# Fitting a nanobody to a ubiquitin-like domain

The site on this ubiquitin-like domain-containing protein, from Tetrapoda, poses a mixed chemical problem. Its strands and loops set aliphatic side chains beside lysines and a histidine, so a binder must cover greasy surface without stranding polar groups.

Target sequence: MEVVEVVELSGAETRPQIRVTVKTPKDKEEIVICNRASVKEFKEEISRRVKVQQDQLVLIFAGKILKDGDTLNQHGIKAGLTVHLVIKTPQKAQDPMATPTSPPSPPDSASAPSTTPASPAAPAQS

Starting nanobody (VHH): EVQLVESGGGLVQAGGFLRLSCELRGSGLRALSVAWFRQAPGKEREFVAGMNRKTLYAEFVKGRFTISRDNAKSTVYLQMSSLKPEDTAIYFCARSDYYIPIDDPDWFVYWGRGTQVTVSS

A model of the two together, with the target as the first chain:
Amino acid sequence: MEVVEVVELSGAETRPQIRVTVKTPKDKEEIVICNRASVKEFKEEISRRVKVQQDQLVLIFAGKILKDGDTLNQHGIKAGLTVHLVIKTPQKAQDPMATPTSPPSPPDSASAPSTTPASPAAPAQS
Amino acid sequence: EVQLVESGGGLVQAGGFLRLSCELRGSGLRALSVAWFRQAPGKEREFVAGMNRKTLYAEFVKGRFTISRDNAKSTVYLQMSSLKPEDTAIYFCARSDYYIPIDDPDWFVYWGRGTQVTVSS
Repeated sequence: MEVVEVVELSGAETRPQIRVTVKTPKDKEEIVICNRASVKEFKEEISRRVKVQQDQLVLIFAGKILKDGDTLNQHGIKAGLTVHLVIKTPQKAQDPMATPTSPPSPPDSASAPSTTPASPAAPAQS
Repeated sequence: EVQLVESGGGLVQAGGFLRLSCELRGSGLRALSVAWFRQAPGKEREFVAGMNRKTLYAEFVKGRFTISRDNAKSTVYLQMSSLKPEDTAIYFCARSDYYIPIDDPDWFVYWGRGTQVTVSS
């Protein structure tokens, strides 16, 4: 299409669009969004695609959780990159108090000395 | 705020053992997913062991390592035995406050600086 559709509020002609992969633990989706979009707008698009409320979405990119007030450009999210998505459960908001899902670890086992276990080098004599 | 501090690395002969510790410092946030990864020189960081609702080990571990956790000390451990020279690497602790696929490093937000493990032949 050579003619730009300036009357639409879609980003097809007024803002550059990027295709970003959104990966969940089970699936992945490709989301097309303006490269200057906010994380909030990105979450809105994801919410429509996966049919989950925005407040259940946690986006992770380059070792960081994306905040709603940030922009995709601010985080360097470009076409072809992958953003990781965690979907929180609203009734059981990852609260272990309902059932013990993350049990306490056992006490540490001191099978080695309380100091650093490695002796340097072959001599082993301090 | 959130800080992971590994310790317990060092030089050990093949067949030996080490216990790595990872202190989960920071707020009182509970870490729902924890894992150990390792990185040898010139290689990509690879999954070693992790736990969330379940415990998972990389196939190369073959029962030689055990991950455990002491919530009272806010510490995660990696007990390593039958060490081989190919286990030589920097070992990193990783944490997420969500249940995530623990064998993929791209899901983790918080990382320690690592502790060096060197296994001589």

Numbering is sequential along each chain, with no antibody scheme applied. Every structure and binding effect here is computed, and none is measured. Each mutant is built from and compared with the current lead, initially the starting nanobody.

## 1. R53S and V109I

The binder's Arg53, in CDR2, has no steady partner, while Val109, in CDR3, rests against the target's Ile60, Gly63 and Ile65. The predicted effect on affinity is detrimental, and the lead stays. The mutant has no reliable pose. Isoleucine's extra carbon may crowd a snug patch, though losing the arginine could also matter.

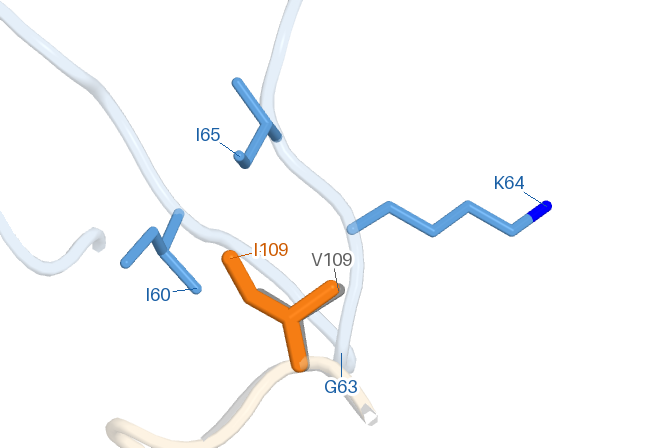
V109I is overlaid on the lead's pose near Ile60, Gly63 and Ile65, with the old side chain gray, the new one orange and target residues blue. Throughout, dashed lines are the polar contacts of just the one model drawn; the text follows the consensus of the predictions, so the two can differ.

## 2. L32Q and F108I

Leu32 in CDR1 grazes the target's Gln94, and Phe108 in CDR3 grazes its Gly63. Together these mutations sharply lower predicted affinity and are dropped. No pose is convincing, and such faint contacts do not explain the loss. Either residue might support the binder's own loops.

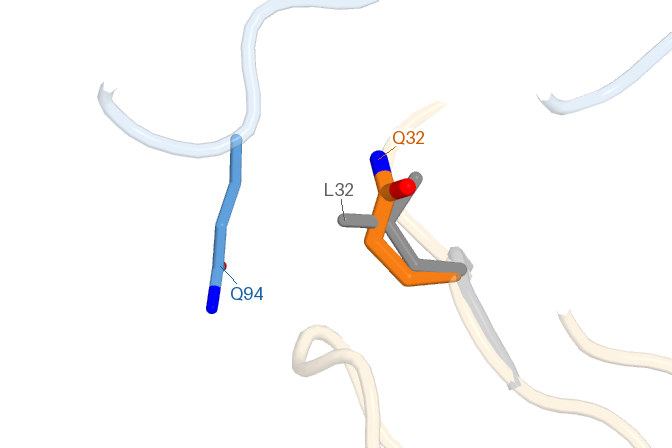
L32Q is overlaid on the lead's pose beside target Gln94.

## 3. P101Y and V109Y

In CDR3, Pro101 lies against the target's Pro25, and Val109 covers its Ile60 patch. Binding probably deteriorates greatly, so the lead is unchanged. The mutant's placement is uncertain. Tyrosine may be too bulky at 109, and removing proline may loosen the loop.

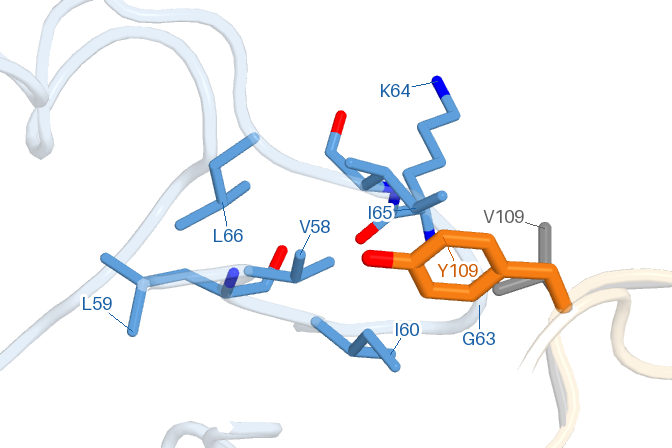
V109Y is overlaid on the lead's pose near target Ile60, Gly63 and Ile65.

## 4. Y98H, D104V and D106N

Within CDR3, Tyr98 leans on the target's Val58, Val86 and Lys88, Asp104 forms a salt bridge with its Lys23, and Asp106 touches its His84. The mutant shows greatly reduced predicted binding and is set aside. Its contacts are unresolved. Valine cannot pair with lysine's charge, and histidine offers less nonpolar surface than tyrosine; either could contribute.

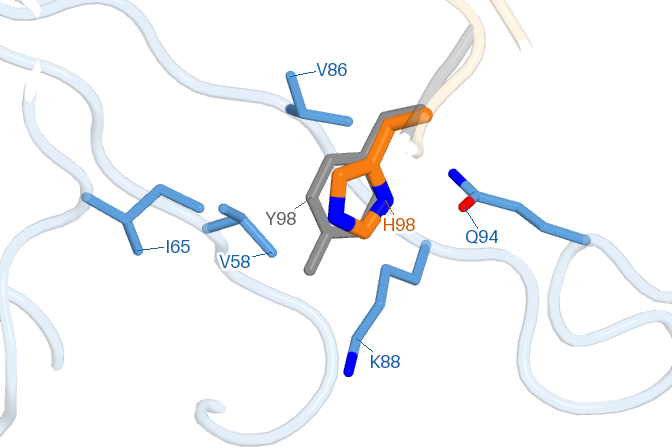
Y98H is overlaid on the lead's pose near target Val58, Val86 and Lys88.

## 5. D106E, W107F and V109A

Between Asp106 and Val109's aliphatic patch, the binder's Trp107 in CDR3 spans the target's Lys23, Thr24, Pro25, His84, Leu85 and Val86. Predicted affinity declines steeply from the current lead, which stays. No dependable pose emerges. Phenylalanine lacks a hydrogen-bond donor and alanine covers little surface, but their effects cannot be separated from the glutamate's.

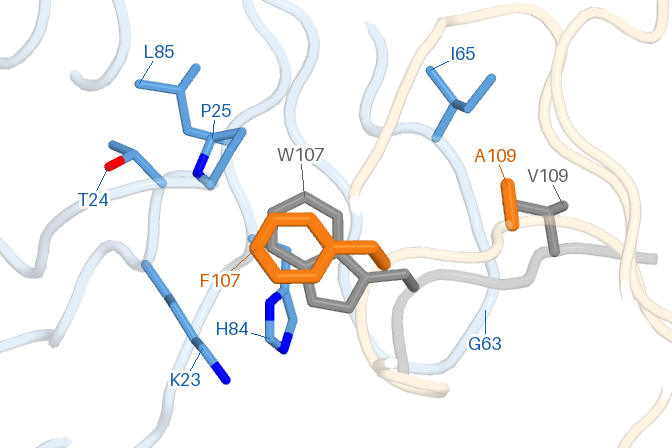
W107F and V109A are shown with target residues including Lys23, Pro25, Ile65 and His84.

## 6. Y98E and D104S

These mutations replace the binder's ring against target Val58, Val86 and Lys88, and its acid facing Lys23. The mutant is likely a far poorer binder and is discarded. It cannot be placed with confidence. Glutamate could in principle pair with Lys88, but probably suits the valines badly, while serine gives up the salt bridge.

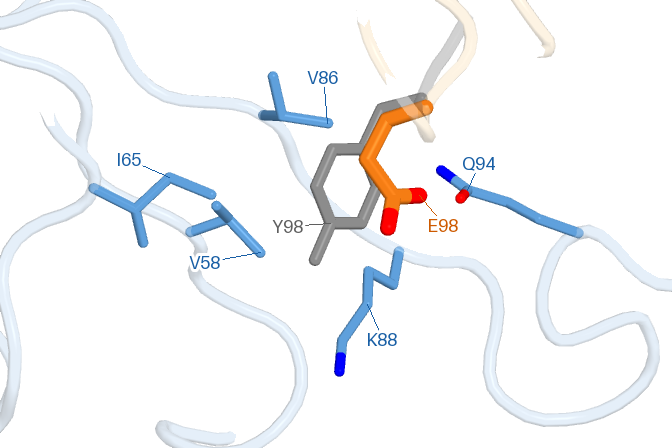
Y98E is overlaid on the lead's pose beside target Val58, Val86 and Lys88.

## 7. D97G, P101L and D106S

Asp97 in CDR3 has no lasting target contact; Pro101 meets the target's Pro25, and Asp106 its His84. The expected effect on affinity is strongly detrimental, and none of these mutations is kept. The pose is unclear. Adding glycine while removing proline may leave CDR3 too flexible.

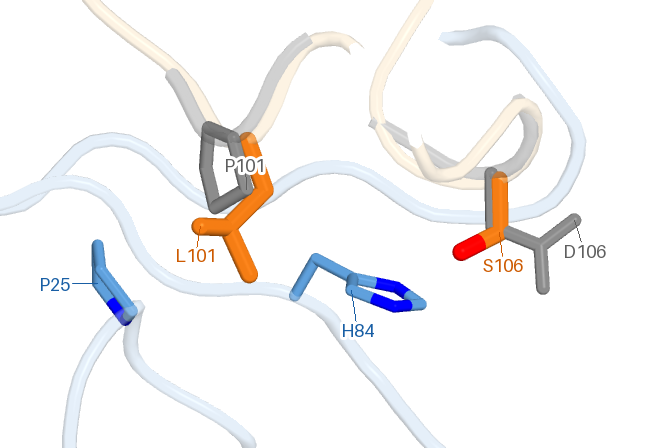
D106S and P101L are overlaid on the lead's pose with target His84 and Pro25.

## 8. R30K and Y98E

Arg30 in CDR1 touches the target's Pro96, and Tyr98 sits by its Val58, Val86 and Lys88. This pair lowers predicted affinity drastically, leaving the lead in place. There is no trustworthy pose. R30K preserves charge and Asp104 is intact this time, so suspicion falls on Y98E, without proof.

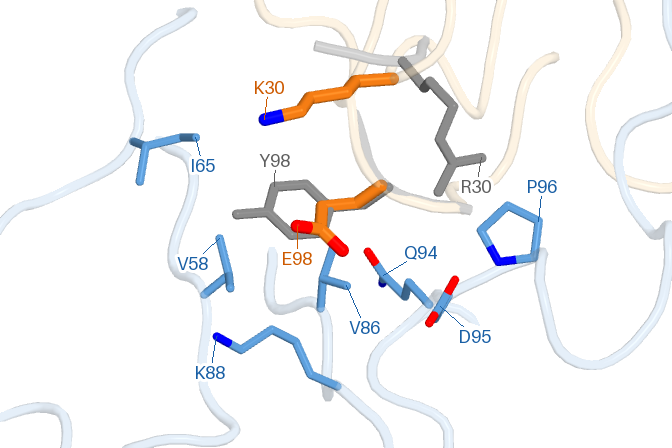
Y98E and R30K are overlaid on the lead's pose near target Val58, Val86, Lys88 and Pro96.

## 9. D97N and F108M

The binder's Asp97 has no steady partner, and Phe108 only brushes the target's Gly63. Binding probably deteriorates severely, and the mutant is dropped. Its pose is unsettled, and the old contacts offer no explanation. Both positions also change in earlier losing mutants, hinting at a role in shaping CDR3.

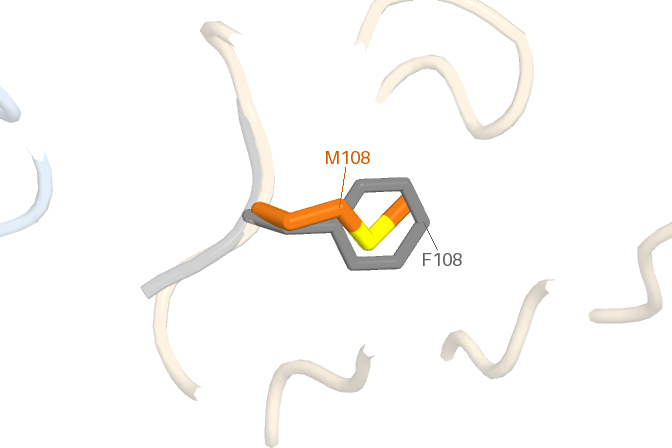
F108M is overlaid on the lead's pose, with no target residue close enough to draw.

## 10. R53G and D106G

Arg53 makes no regular contact, while Asp106 rests on the target's His84. The mutant shows roughly unchanged predicted binding, so neither mutation is adopted here. The pose shifts: Gly53 skims the target's Pro106, Gly106 skims its Ile60 and His84, and the binder's Asp104 gains a hydrogen bond to His84. That bond may offset the lost packing. Neither original side chain appears essential.

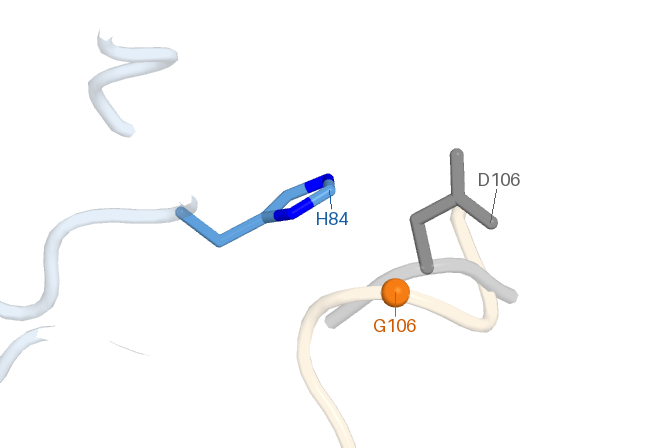
D106G is shown beside target His84.

## 11. R30N and P101I

The binder's Arg30 and Pro101 lie against the target's Pro96 and Pro25, respectively. Predicted affinity falls far below the current lead, which is retained. No clear binding mode results. Isoleucine, like tyrosine and leucine before it, offers nonpolar surface without proline's backbone restraint. That restraint may matter, although R30N could share the blame.

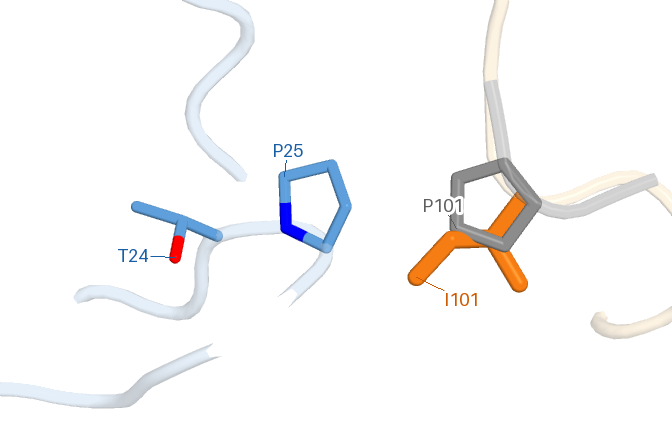
P101I is overlaid on the lead's pose near target Thr24 and Pro25.

## 12. R30W, D106S and W107T

Arg30 meets the target's Pro96, Asp106 meets its His84, and Trp107 bridges from its Pro25 loop to the His84 strand. The mutant is likely a much poorer binder and goes no further. Its position on the target is doubtful. Threonine seems too small to span that gap, though the other mutations cloud the inference.

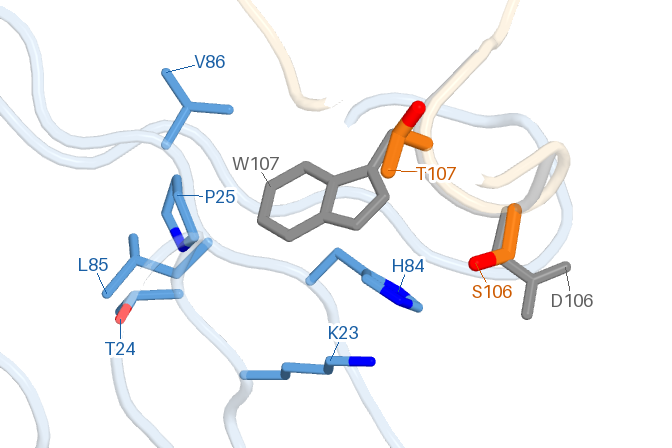
W107T and D106S are overlaid on the lead's pose near target Lys23, Pro25, His84 and Val86.

## 13. R53Y, Y98T and D106E

Arg53 lacks a steady partner, Tyr98 covers the target's Val58, Val86 and Lys88, and Asp106 adjoins its His84. The predicted effect is heavily detrimental, and the lead holds. The new contacts cannot be assigned. Like histidine and glutamate, threonine may cover the valines less well than tyrosine, but D106E also recurs from a losing mutant.

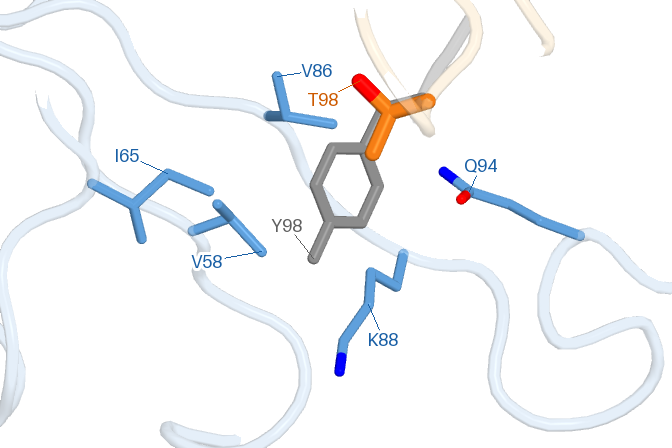
Y98T is overlaid on the lead's pose near target Val58, Val86 and Lys88.

## 14. I102P, D106G and W107Y

Ile102 in CDR3 has no steady contact, Asp106 touches the target's His84, and Trp107 stretches across its Lys23–Pro25 and His84–Val86 segments. These mutations raise predicted affinity, and all three enter the current lead.

In a different pose, Tyr107 hydrogen-bonds to the backbone of target Lys23 and Thr24 while lying against His84 and Val86. Gly106 lightly touches Ile60 and His84, and Pro102 still has no regular partner. Tyrosine's hydroxyl may anchor the ring in a way phenylalanine cannot, while proline may stiffen the loop. D106G was already part of a neutral mutant, suggesting the other two matter, but none is isolated.

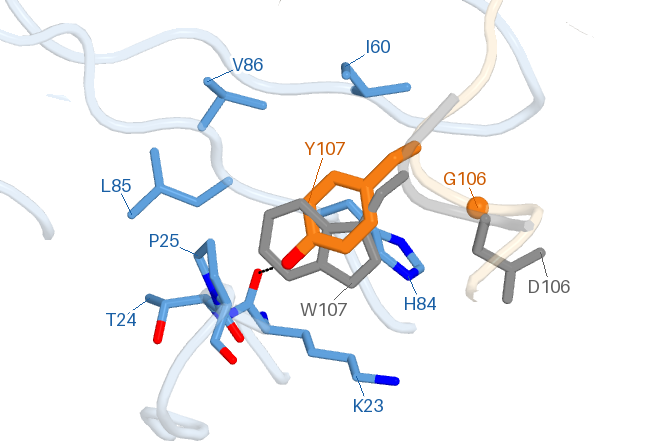
W107Y and D106G are shown with target Lys23, Thr24, Ile60, His84 and Val86.

## 15. Y99V and I100T

In the new lead's CDR3, Tyr99 grazes the target's Met97 and Thr99, and Ile100 rests on its Val86. Binding probably improves, and both mutations are kept. The pose changes again: Val99 has no steady contact, and Thr100 still meets Val86. These contacts do not explain the gain; smaller side chains may let the loop settle better.

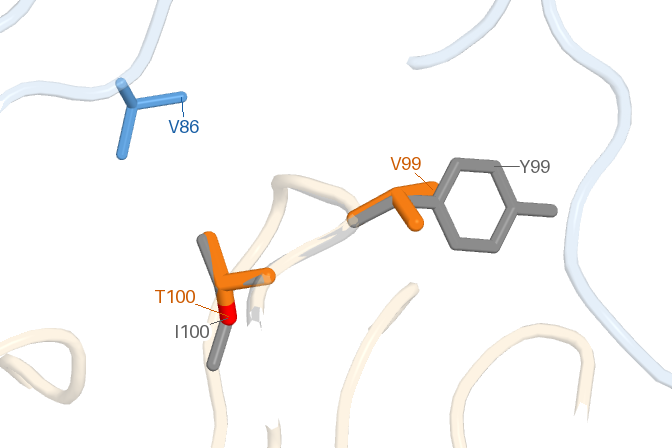
Y99V and I100T are shown near target Val86, with the old binder overlaid on the new pose.

## The best design and what the target wants

Mutant 15 is the best design, carrying Y99V, I100T, I102P, D106G and W107Y. It is predicted to bind far better than the start, with moderate confidence in its interface.

Final sequence: EVQLVESGGGLVQAGGFLRLSCELRGSGLRALSVAWFRQAPGKEREFVAGMNRKTLYAEFVKGRFTISRDNAKSTVYLQMSSLKPEDTAIYFCARSDYVTPPDDPGYFVYWGRGTQVTVSS

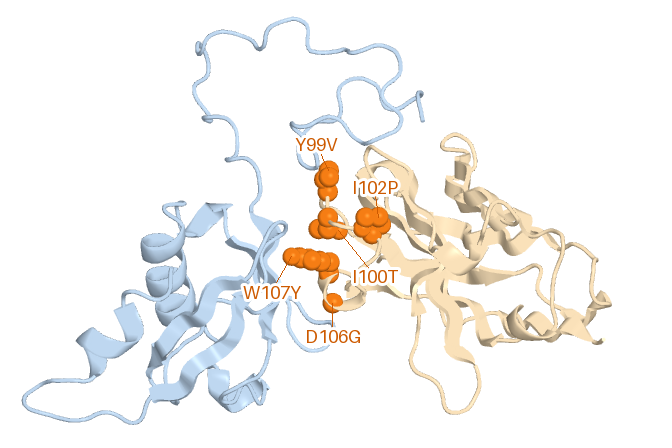
The final complex shows the target in pale blue, the binder in pale orange and side chains differing from the start as orange spheres.

The predictions favor an interface carried by CDR3. At binder position 107, they favor tyrosine, which hydrogen-bonds to the target's Lys23 and Thr24 backbone and covers Pro25, His84 and Val86. An acid at 104 pairs with target Lys23 and hydrogen-bonds to His84. Around these sit Tyr98 against target Val58, Val86 and Lys88, a compact Thr100 against Val86, Pro101 against Pro25, and Val109 against Ile60, Gly63 and Ile65. Val99, Pro102 and Gly106 accompany the gains, perhaps through loop shape.

The predictions discourage smaller polar residues at 98, losing the charge at 104, replacing Pro101, resizing Val109, and phenylalanine or threonine at 107. Leu32, Asp97 and Phe108 also warrant caution despite little target contact. Because every mutant combines mutations, these remain inferred preferences for individual positions.